An antibody Fv against a bacterial 2Fe-2S ferredoxin-type domain

The surface in question runs along a pair of strands and the loop that joins them, then spreads onto a neighbouring helix and nearby stretches of chain. It mixes hydrophobic side chains with polar and charged ones, many of them acidic. It belongs to a bacterial 2Fe-2S ferredoxin-type domain-containing protein, and the binder that covers it is an antibody Fv.

The target sequence is: MVCRIQFMPAGLSVEIDPGTSLLEAAQSMGLPVAQACGSEGICARCGMQILEGGESLPPEGENERRAKERNRVPENLRLACQIWPADDLSVTTPYWSEQ

The starting design is: VH: EVQLVESGGGLVQPGGSLRLSCAASGFDFSEAWMNWVRQAPGKGLEWVGEIHKPVKTITTHYAESVKGRFTISRDDSKNSLYLQMNSLKTEDTAVYYCARLHLTLRLSTGEVIYASPWGQGTTVTVSS VL: DIVMTQTPLSLSVTPGQPASISCKSSQSVQFSEGNIFFNWVLQKPGQSPQRLIYEASNRDSGVPDRFSGSGSGTDFTLKISRVEAEDVGVYYCMQFLKYLTFGQGTKLEIK

Predicted starting complex, target first:
Amino acid sequence: MVCRIQFMPAGLSVEIDPGTSLLEAAQSMGLPVAQACGSEGICARCGMQILEGGESLPPEGENERRAKERNRVPENLRLACQIWPADDLSVTTPYWSEQ
Amino acid sequence: EVQLVESGGGLVQPGGSLRLSCAASGFDFSEAWMNWVRQAPGKGLEWVGEIHKPVKTITTHYAESVKGRFTISRDDSKNSLYLQMNSLKTEDTAVYYCARLHLTLRLSTGEVIYASPWGQGTTVTVSS
Amino acid sequence: DIVMTQTPLSLSVTPGQPASISCKSSQSVQFSEGNIFFNWVLQKPGQSPQRLIYEASNRDSGVPDRFSGSGSGTDFTLKISRVEAEDVGVYYCMQFLKYLTFGQGTKLEIK
């Protein structure tokens, strides 16, 4: 039941067990993903774009949607602290892809 | 034991075509980020291109010197990587290597998997 | 593209003496605190390239402890504490954070 999370554009991935959040996966690799709210979905600083595999995810929950609206997070981003992958994903953020 | 074995090299005239193969064993090829690298006689190492499949969509990128002429593909059921080379030029003369270059962390164990083996190479000579 | 610059390009060393090779990248090749997308590769005469040092400082299996790598960010160094005849070859630095690029190589010869 292991999922593999690929962090584009780098050749970097992490294998996670069920119950591991996407935020935890990114933080385990030392990626610069900010979190101010302790995974409560309040601060919205953990936004990530799901490049592939997002069809396996449930729709955004109410906490995630409200946090995104309050913080003006682009509609195409998901909050990593609110995602528990059940299948393989590839993801990125705007600040990983810039020099 | 991880192994990468290149084949398909040979002598070809300018403008010709060749297809190189790389047979992989000893690792999960379907998850691997694969590359082609070449080395012209007496020269340094030069990246040719990459192919990866983060989830299900195959994505490729190429060095500018080969873009439009070379195509990288893979067949995960055969653990095989391919390089189709068309419109070959004399400057494409080189030894061609396949390489796996990808970092994977297994979070449950803390294990870091460094996948960086090199094959033995296959020689392509483009000569009129 | 990330440009890798090696110095020197050629090195002639008396056996038993130390050697040092520098590599600078045009951009950081450190994607995270713990992940450095930088390797040293050795190509001995007549052989295919082989990994020598991975993630800047880790010796590959079978690599003698006289080889050491160091550095982070954009500046990297490979040191050989006492050069031996078997160390002859061309040393390449390489990055694999964005695509794959190599330094020009440093040819090590015995004097």

Every structure and binding effect we discuss comes from computation, with none measured. Residues are numbered sequentially along each chain, without an antibody numbering scheme. Each candidate is made from the running best and compared with it. At first that means the starting design, which cannot be placed on the target with confidence.

We begin with heavy-chain L107D, in CDR-H3, and it ranks worse. The swap trades a hydrophobic side chain for a short acidic one. Neither version has a reliable placement, so contacts cannot explain the drop, and we keep the starting design.

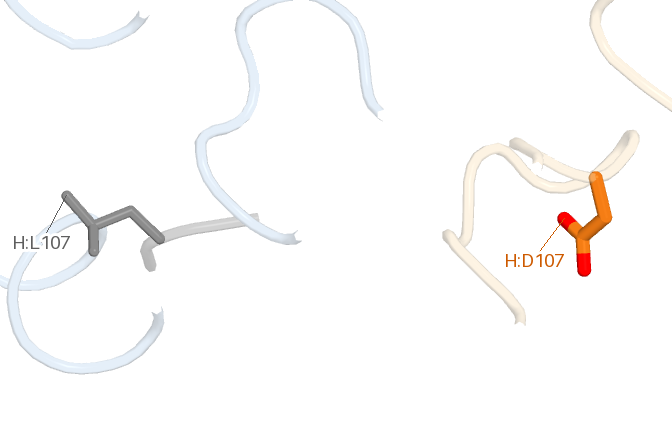
Heavy-chain L107D, with the old binder laid onto the new pose, has its old side chain gray and its new one orange, while target residues, blue in close-ups, are too distant to draw. In every panel, a dashed line is a polar contact in that particular model; a bond that most other predictions lack is treated as absent in the text.

Light-chain L97S, in CDR-L3, ranks about the same. A small polar residue replaces leucine, but the position of the Fv remains uncertain. The starting design stays.

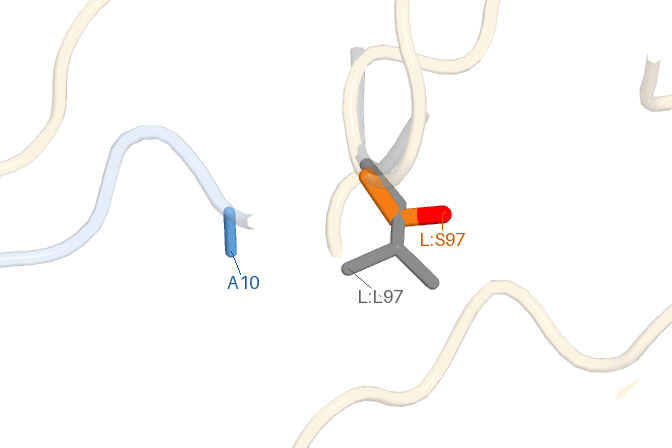
Light-chain L97S is shown with target A10.

Pairing heavy-chain L105I with light-chain N35F gives a candidate that ranks far better, and we now have an interface to read. Heavy-chain I105 rests against target L12, and its backbone hydrogen-bonds to the backbone of target S13 and E15, much as neighbouring strands do in a sheet. Light-chain F35, in CDR-L1, lies on target L12 and M29 and makes a backbone hydrogen bond with M29. An aromatic ring plausibly suits that greasy patch better than an asparagine amide, though we cannot divide the credit. Both swaps enter the running best.

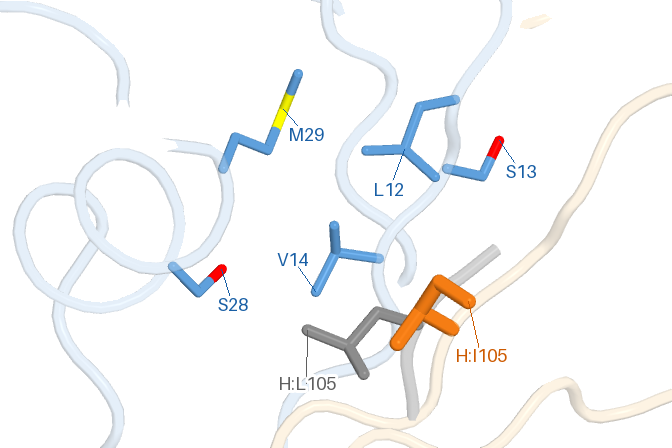
Heavy-chain L105I appears among target L12, S13, V14, S28 and M29.

Heavy-chain K53R, in CDR-H2, is expected to help. Neither the lysine nor the arginine holds a steady contact with the target, so the effect seems indirect. Heavy-chain H102 gains packing against target L12 and hydrogen bonds to S13, while heavy-chain P54, V55 and K56 lose contacts with target Q6, L89 and E52, respectively. A closer fit of CDR-H3 may outweigh those losses. We carry R53 forward.

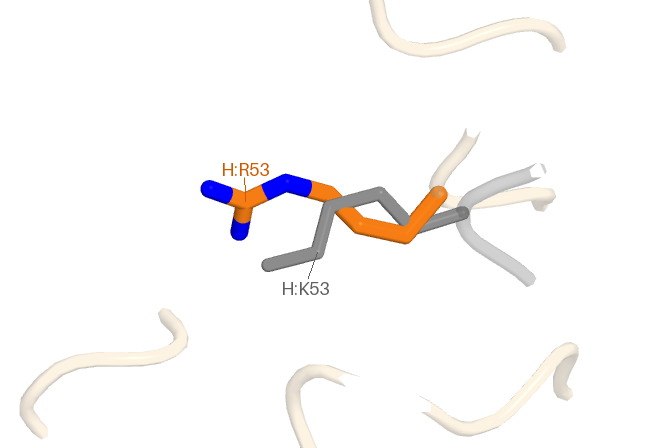
Heavy-chain K53R is shown with no target residue near enough to draw.

With heavy-chain L101N and I105L together, the design underperforms in silico by a wide margin. Position 101 goes from no steady contact to grazing target G11. Position 105 keeps its backbone pairing and its contact with target V14, but trades target L12 for S28. Heavy-chain H102 also loses part of its hold on target S13, while heavy-chain W33 and P54 gain contacts. A less favorable seating of CDR-H3 is possible, but neither swap can be blamed alone. Both are set aside.

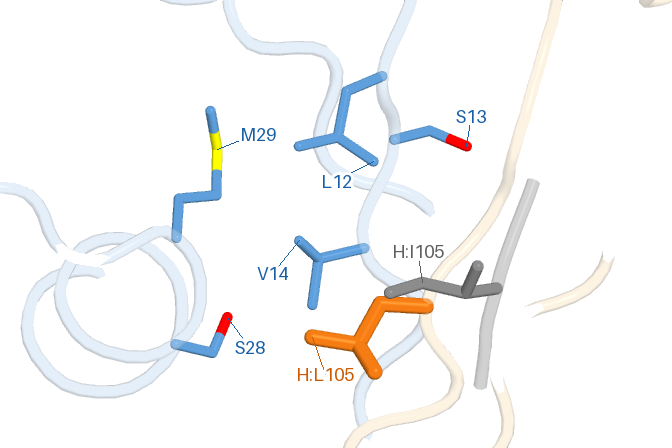
Heavy-chain I105L is drawn with target L12, S13, V14, S28 and M29.

The next candidate combines heavy-chain Y114F with light-chain S28F, and it ranks far worse. Heavy-chain position 114 loses only a faint touch on target E15, and light-chain position 28 brushes target Q99 either way. These local contacts do not explain so large a fall. Elsewhere, heavy-chain H102 loses target L12 and its bond to the S13 backbone, and the earlier CDR-H2 contacts return. The running best is unchanged.

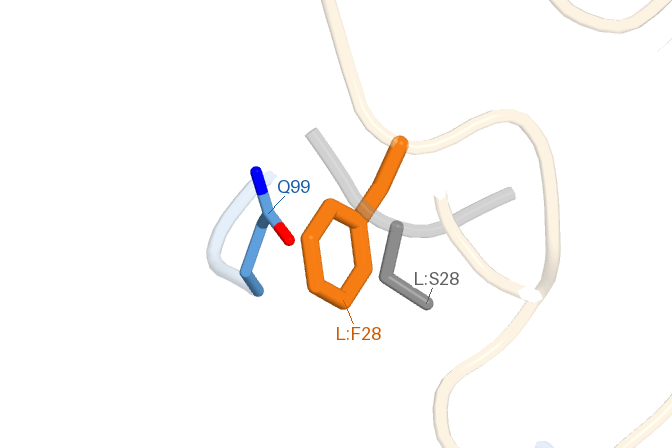
Light-chain S28F appears beside target Q99.

Heavy-chain K56Y, T59H, I105L and L107N together are expected to hurt greatly. The Fv no longer settles into a trustworthy position, so we can only ask what the old residues supply. In the running best, K56 forms a salt bridge with target E55, T59 skims E52, I105 covers L12 and V14, and L107 leans on I16 and S28. Removing a complementary charge and making a hydrophobic contact polar could both be costly. We keep none of these swaps.

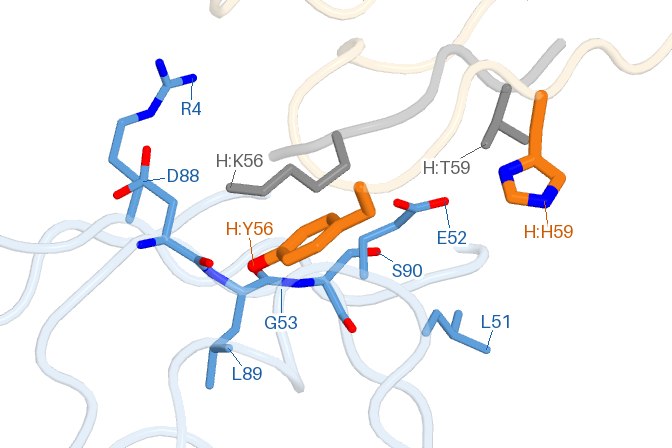
Heavy-chain K56Y and T59H, laid onto the earlier design's pose, are shown with target residues including R4, E52, G53, D88 and L89.

Now take light-chain F35K, F37Y, F96L and L97I, a set that ranks far worse. K35 still reaches target L12 and M29, but loses the backbone bond to M29 and brings a charge to a hydrophobic patch. At position 97, leucine has a backbone bond to target A10 and contacts W96, whereas isoleucine only grazes P9 and A10. There are gains too: light-chain Y37 bonds to the backbone of target M29, and light-chain L96 adds target L12. The losses appear to weigh more, and the set is dropped.

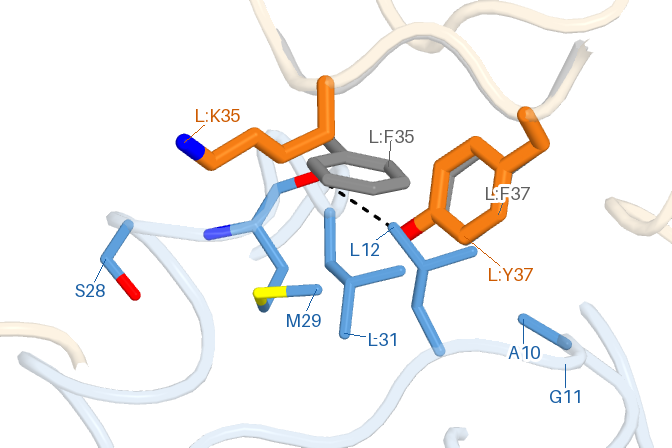
Light-chain F37Y and F35K are drawn with target A10, G11, L12, S28, M29 and L31.

A candidate carrying heavy-chain H102D, L103I and I105L plus light-chain G34R outperforms the running best in silico. The Fv shifts on the target. Heavy-chain D102 gives up the histidine's hydrogen bonds to target Q6 and S13 and touches only G11. Heavy-chain I103 preserves the backbone pairing with target G11 and S13 and the contact with L12. Heavy-chain L105 also stays paired, while its side chain leaves target L12 to span V14, S28 and M29.

Light-chain R34 hydrogen-bonds to the backbone of target S28, where glycine hardly reaches M29 and G30. Fuller engagement of the helix may account for the gain, though no swap is isolated. Notice that I105L also appears in two candidates that rank far worse, so its company seems to matter, and that the H102 bonds are dispensable here. This candidate becomes the running best.

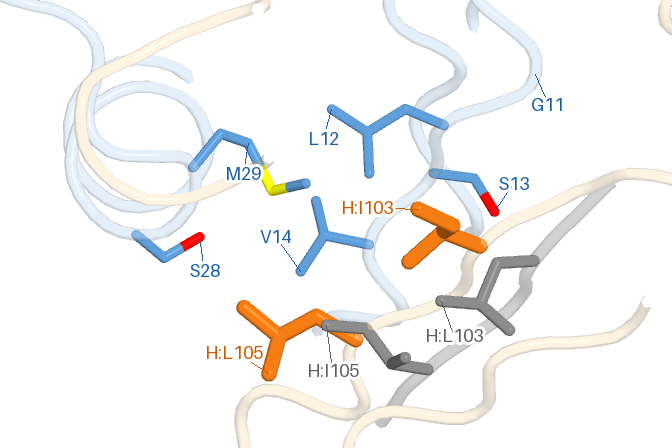
Heavy-chain I105L and L103I appear with target G11, L12, S13, V14, S28 and M29.

Heavy-chain L101N, now alone, leaves the ranking essentially unchanged. Neither residue makes a lasting contact with the target, which fits that tolerance. The background has changed, so this does not settle its part in the earlier pair. We retain leucine.

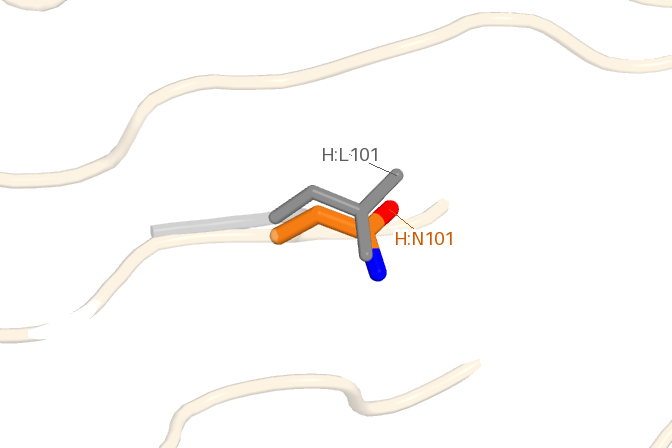
Heavy-chain L101N is shown without target residues, as none is close enough.

The reverse swap at heavy-chain position 53, R53K, comes out about level. In the shifted arrangement, arginine forms a salt bridge with target D88 but also lies against the positively charged target R4. Lysine gives up both, so attraction and repulsion may roughly cancel, and neighbouring CDR-H2 contacts rearrange. Arginine's earlier advantage seems to depend on context. R53 stays.

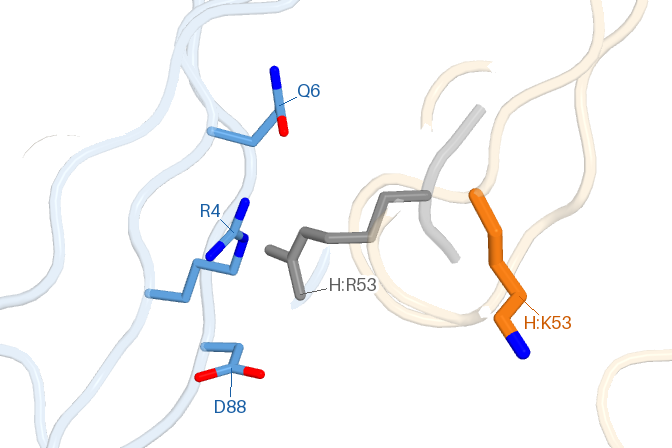
Heavy-chain R53K is drawn with target R4, Q6 and D88.

When heavy-chain R53K comes with heavy-chain V55F, I103G and R106L, the candidate underperforms severely in silico. The Fv adopts a different pose. Position 55 leaves target E52, D88 and L89 for a surface including R45, V73 and Y95, and K53 just brushes Y95. Position 103 loses its backbone pairing and its contact with target L12, and position 106 loses its salt bridge to target E15. A flexible glycine and a missing charge could loosen CDR-H3, while the larger ring may favor another site. We discard the set.

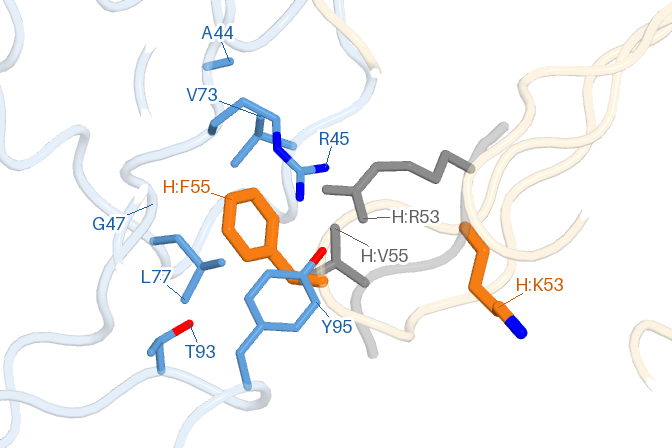
Heavy-chain V55F and R53K, with the old binder laid onto the new pose, appear with target residues including R45, G47, V73, L77 and Y95.

Heavy-chain T104V with light-chain V29L, Q30L and F37L is expected to make little difference. Valine lacks threonine's hydroxyl, so hydrogen bonds to target R4 and S13 give way to simple packing against R4. Light-chain L37 only skims target A10, where phenylalanine covers A10 and L12. Light-chain position 29 stays out of contact, and L30 grazes target W96. A new backbone bond between light-chain E33 and target G30 may offset the losses. The running best stands.

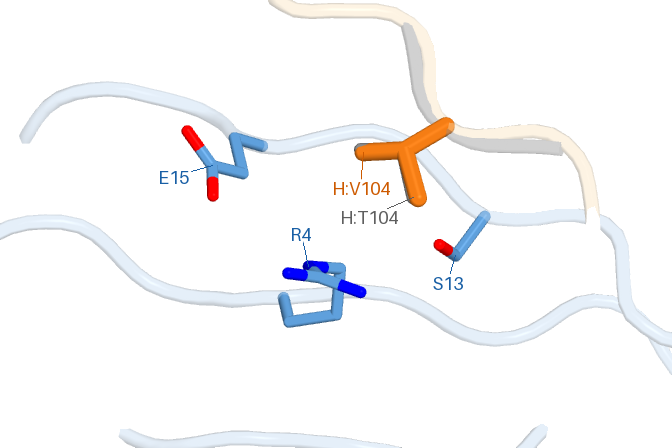
Heavy-chain T104V is shown with target R4, S13 and E15.

For light-chain Q30N, the ranking again holds steady. The swap shortens an amide side chain in CDR-L1, and neither version engages the target consistently. We keep glutamine.

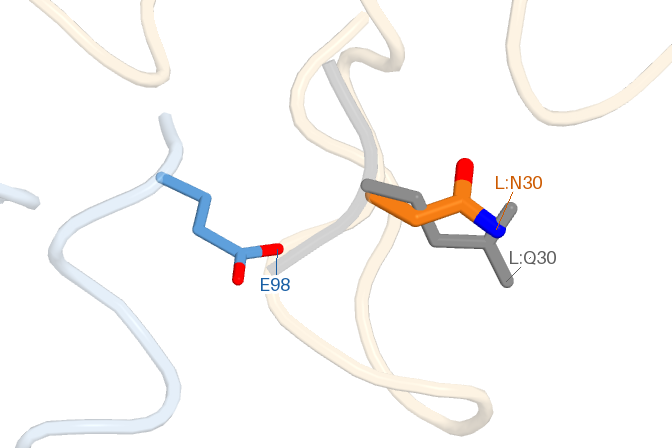
Light-chain Q30N appears with target E98.

Heavy-chain T57S together with light-chain F37Y is expected to hurt. Serine preserves threonine's hydrogen bonds to target E52. Tyrosine keeps target A10 but loses L12, perhaps because its hydroxyl is awkward to accommodate in this arrangement. CDR-H2 also rearranges, with heavy-chain R53 leaving target R4 and D88, so either swap could be responsible. Neither is kept.

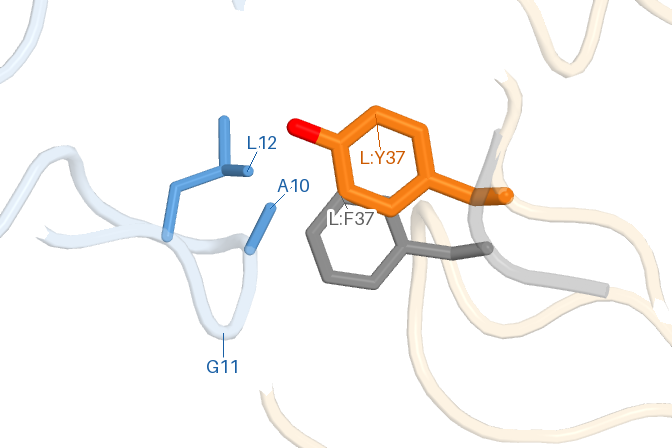
Light-chain F37Y is drawn with target A10, G11 and L12.

Heavy-chain H52T and G110S give a candidate that ranks on a par with the running best. The smaller threonine loses histidine's contact with target M8, but heavy-chain P54 picks up M8 and Q6, which may compensate. Position 110 has no steady contact before or after. These swaps are not carried forward.

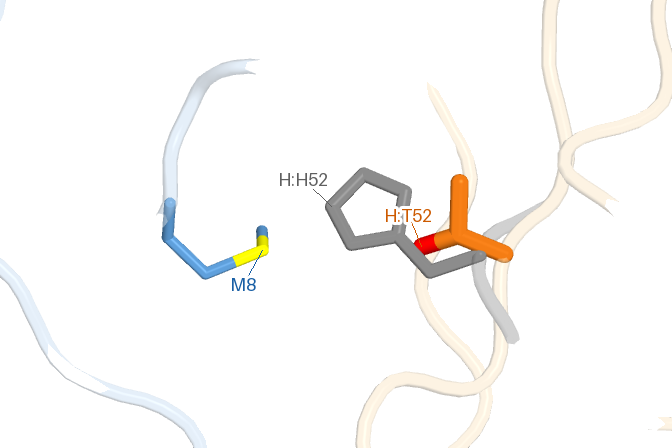
Heavy-chain H52T is shown beside target M8.

The overall best is therefore the candidate that brings in heavy-chain H102D, L103I and I105L with light-chain G34R. It ranks far better than the start, and its interface is predicted with confidence. Its net changes are heavy-chain K53R, H102D and L103I and light-chain G34R and N35F, since heavy-chain position 105 is back to leucine.

Its sequence is: VH: EVQLVESGGGLVQPGGSLRLSCAASGFDFSEAWMNWVRQAPGKGLEWVGEIHRPVKTITTHYAESVKGRFTISRDDSKNSLYLQMNSLKTEDTAVYYCARLDITLRLSTGEVIYASPWGQGTTVTVSS VL: DIVMTQTPLSLSVTPGQPASISCKSSQSVQFSERFIFFNWVLQKPGQSPQRLIYEASNRDSGVPDRFSGSGSGTDFTLKISRVEAEDVGVYYCMQFLKYLTFGQGTKLEIK

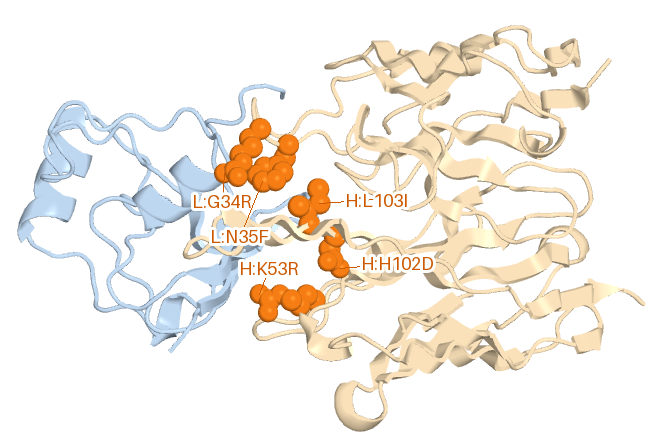
The whole final complex shows the target in pale blue and the binder in pale orange, with side chains that differ from the start as orange spheres.

So what does this target want from a binder? The predictions favor a CDR-H3 that runs alongside target G11 to E15, pairing backbone to backbone through heavy-chain positions 103, 105 and 107. Aliphatic side chains there cover target L12, V14, I16 and the helix at S28 and M29, with the choice of leucine or isoleucine at 105 apparently depending on the surroundings. Heavy-chain R106 supplies a positive partner for target E15.

On the light chain, the favored design sets phenylalanines at 31, 35 and 37 around target L12, and R34 reaches the helix backbone. In CDR-H2, heavy-chain R53, K56 and T57 offer basic or hydroxyl groups to target D88, D87 and E52, while V55 rests on L89, although this loop rearranges readily. Heavy-chain 52, 53, 101, 104 and 110 and light-chain 29, 30 and 37 each accept a substitution in candidates that rank level with the best.

The predictions argue against an acid at heavy-chain 107. More tentatively, because these swaps come in groups, they disfavor asparagine at that position, glycine at heavy-chain 103, bulky rings at heavy-chain 55 and 56, lysine at light-chain 35 and tyrosine at light-chain 37. Above all, they favor keeping the strand paired and the patch around target L12 and M29 under hydrophobic cover.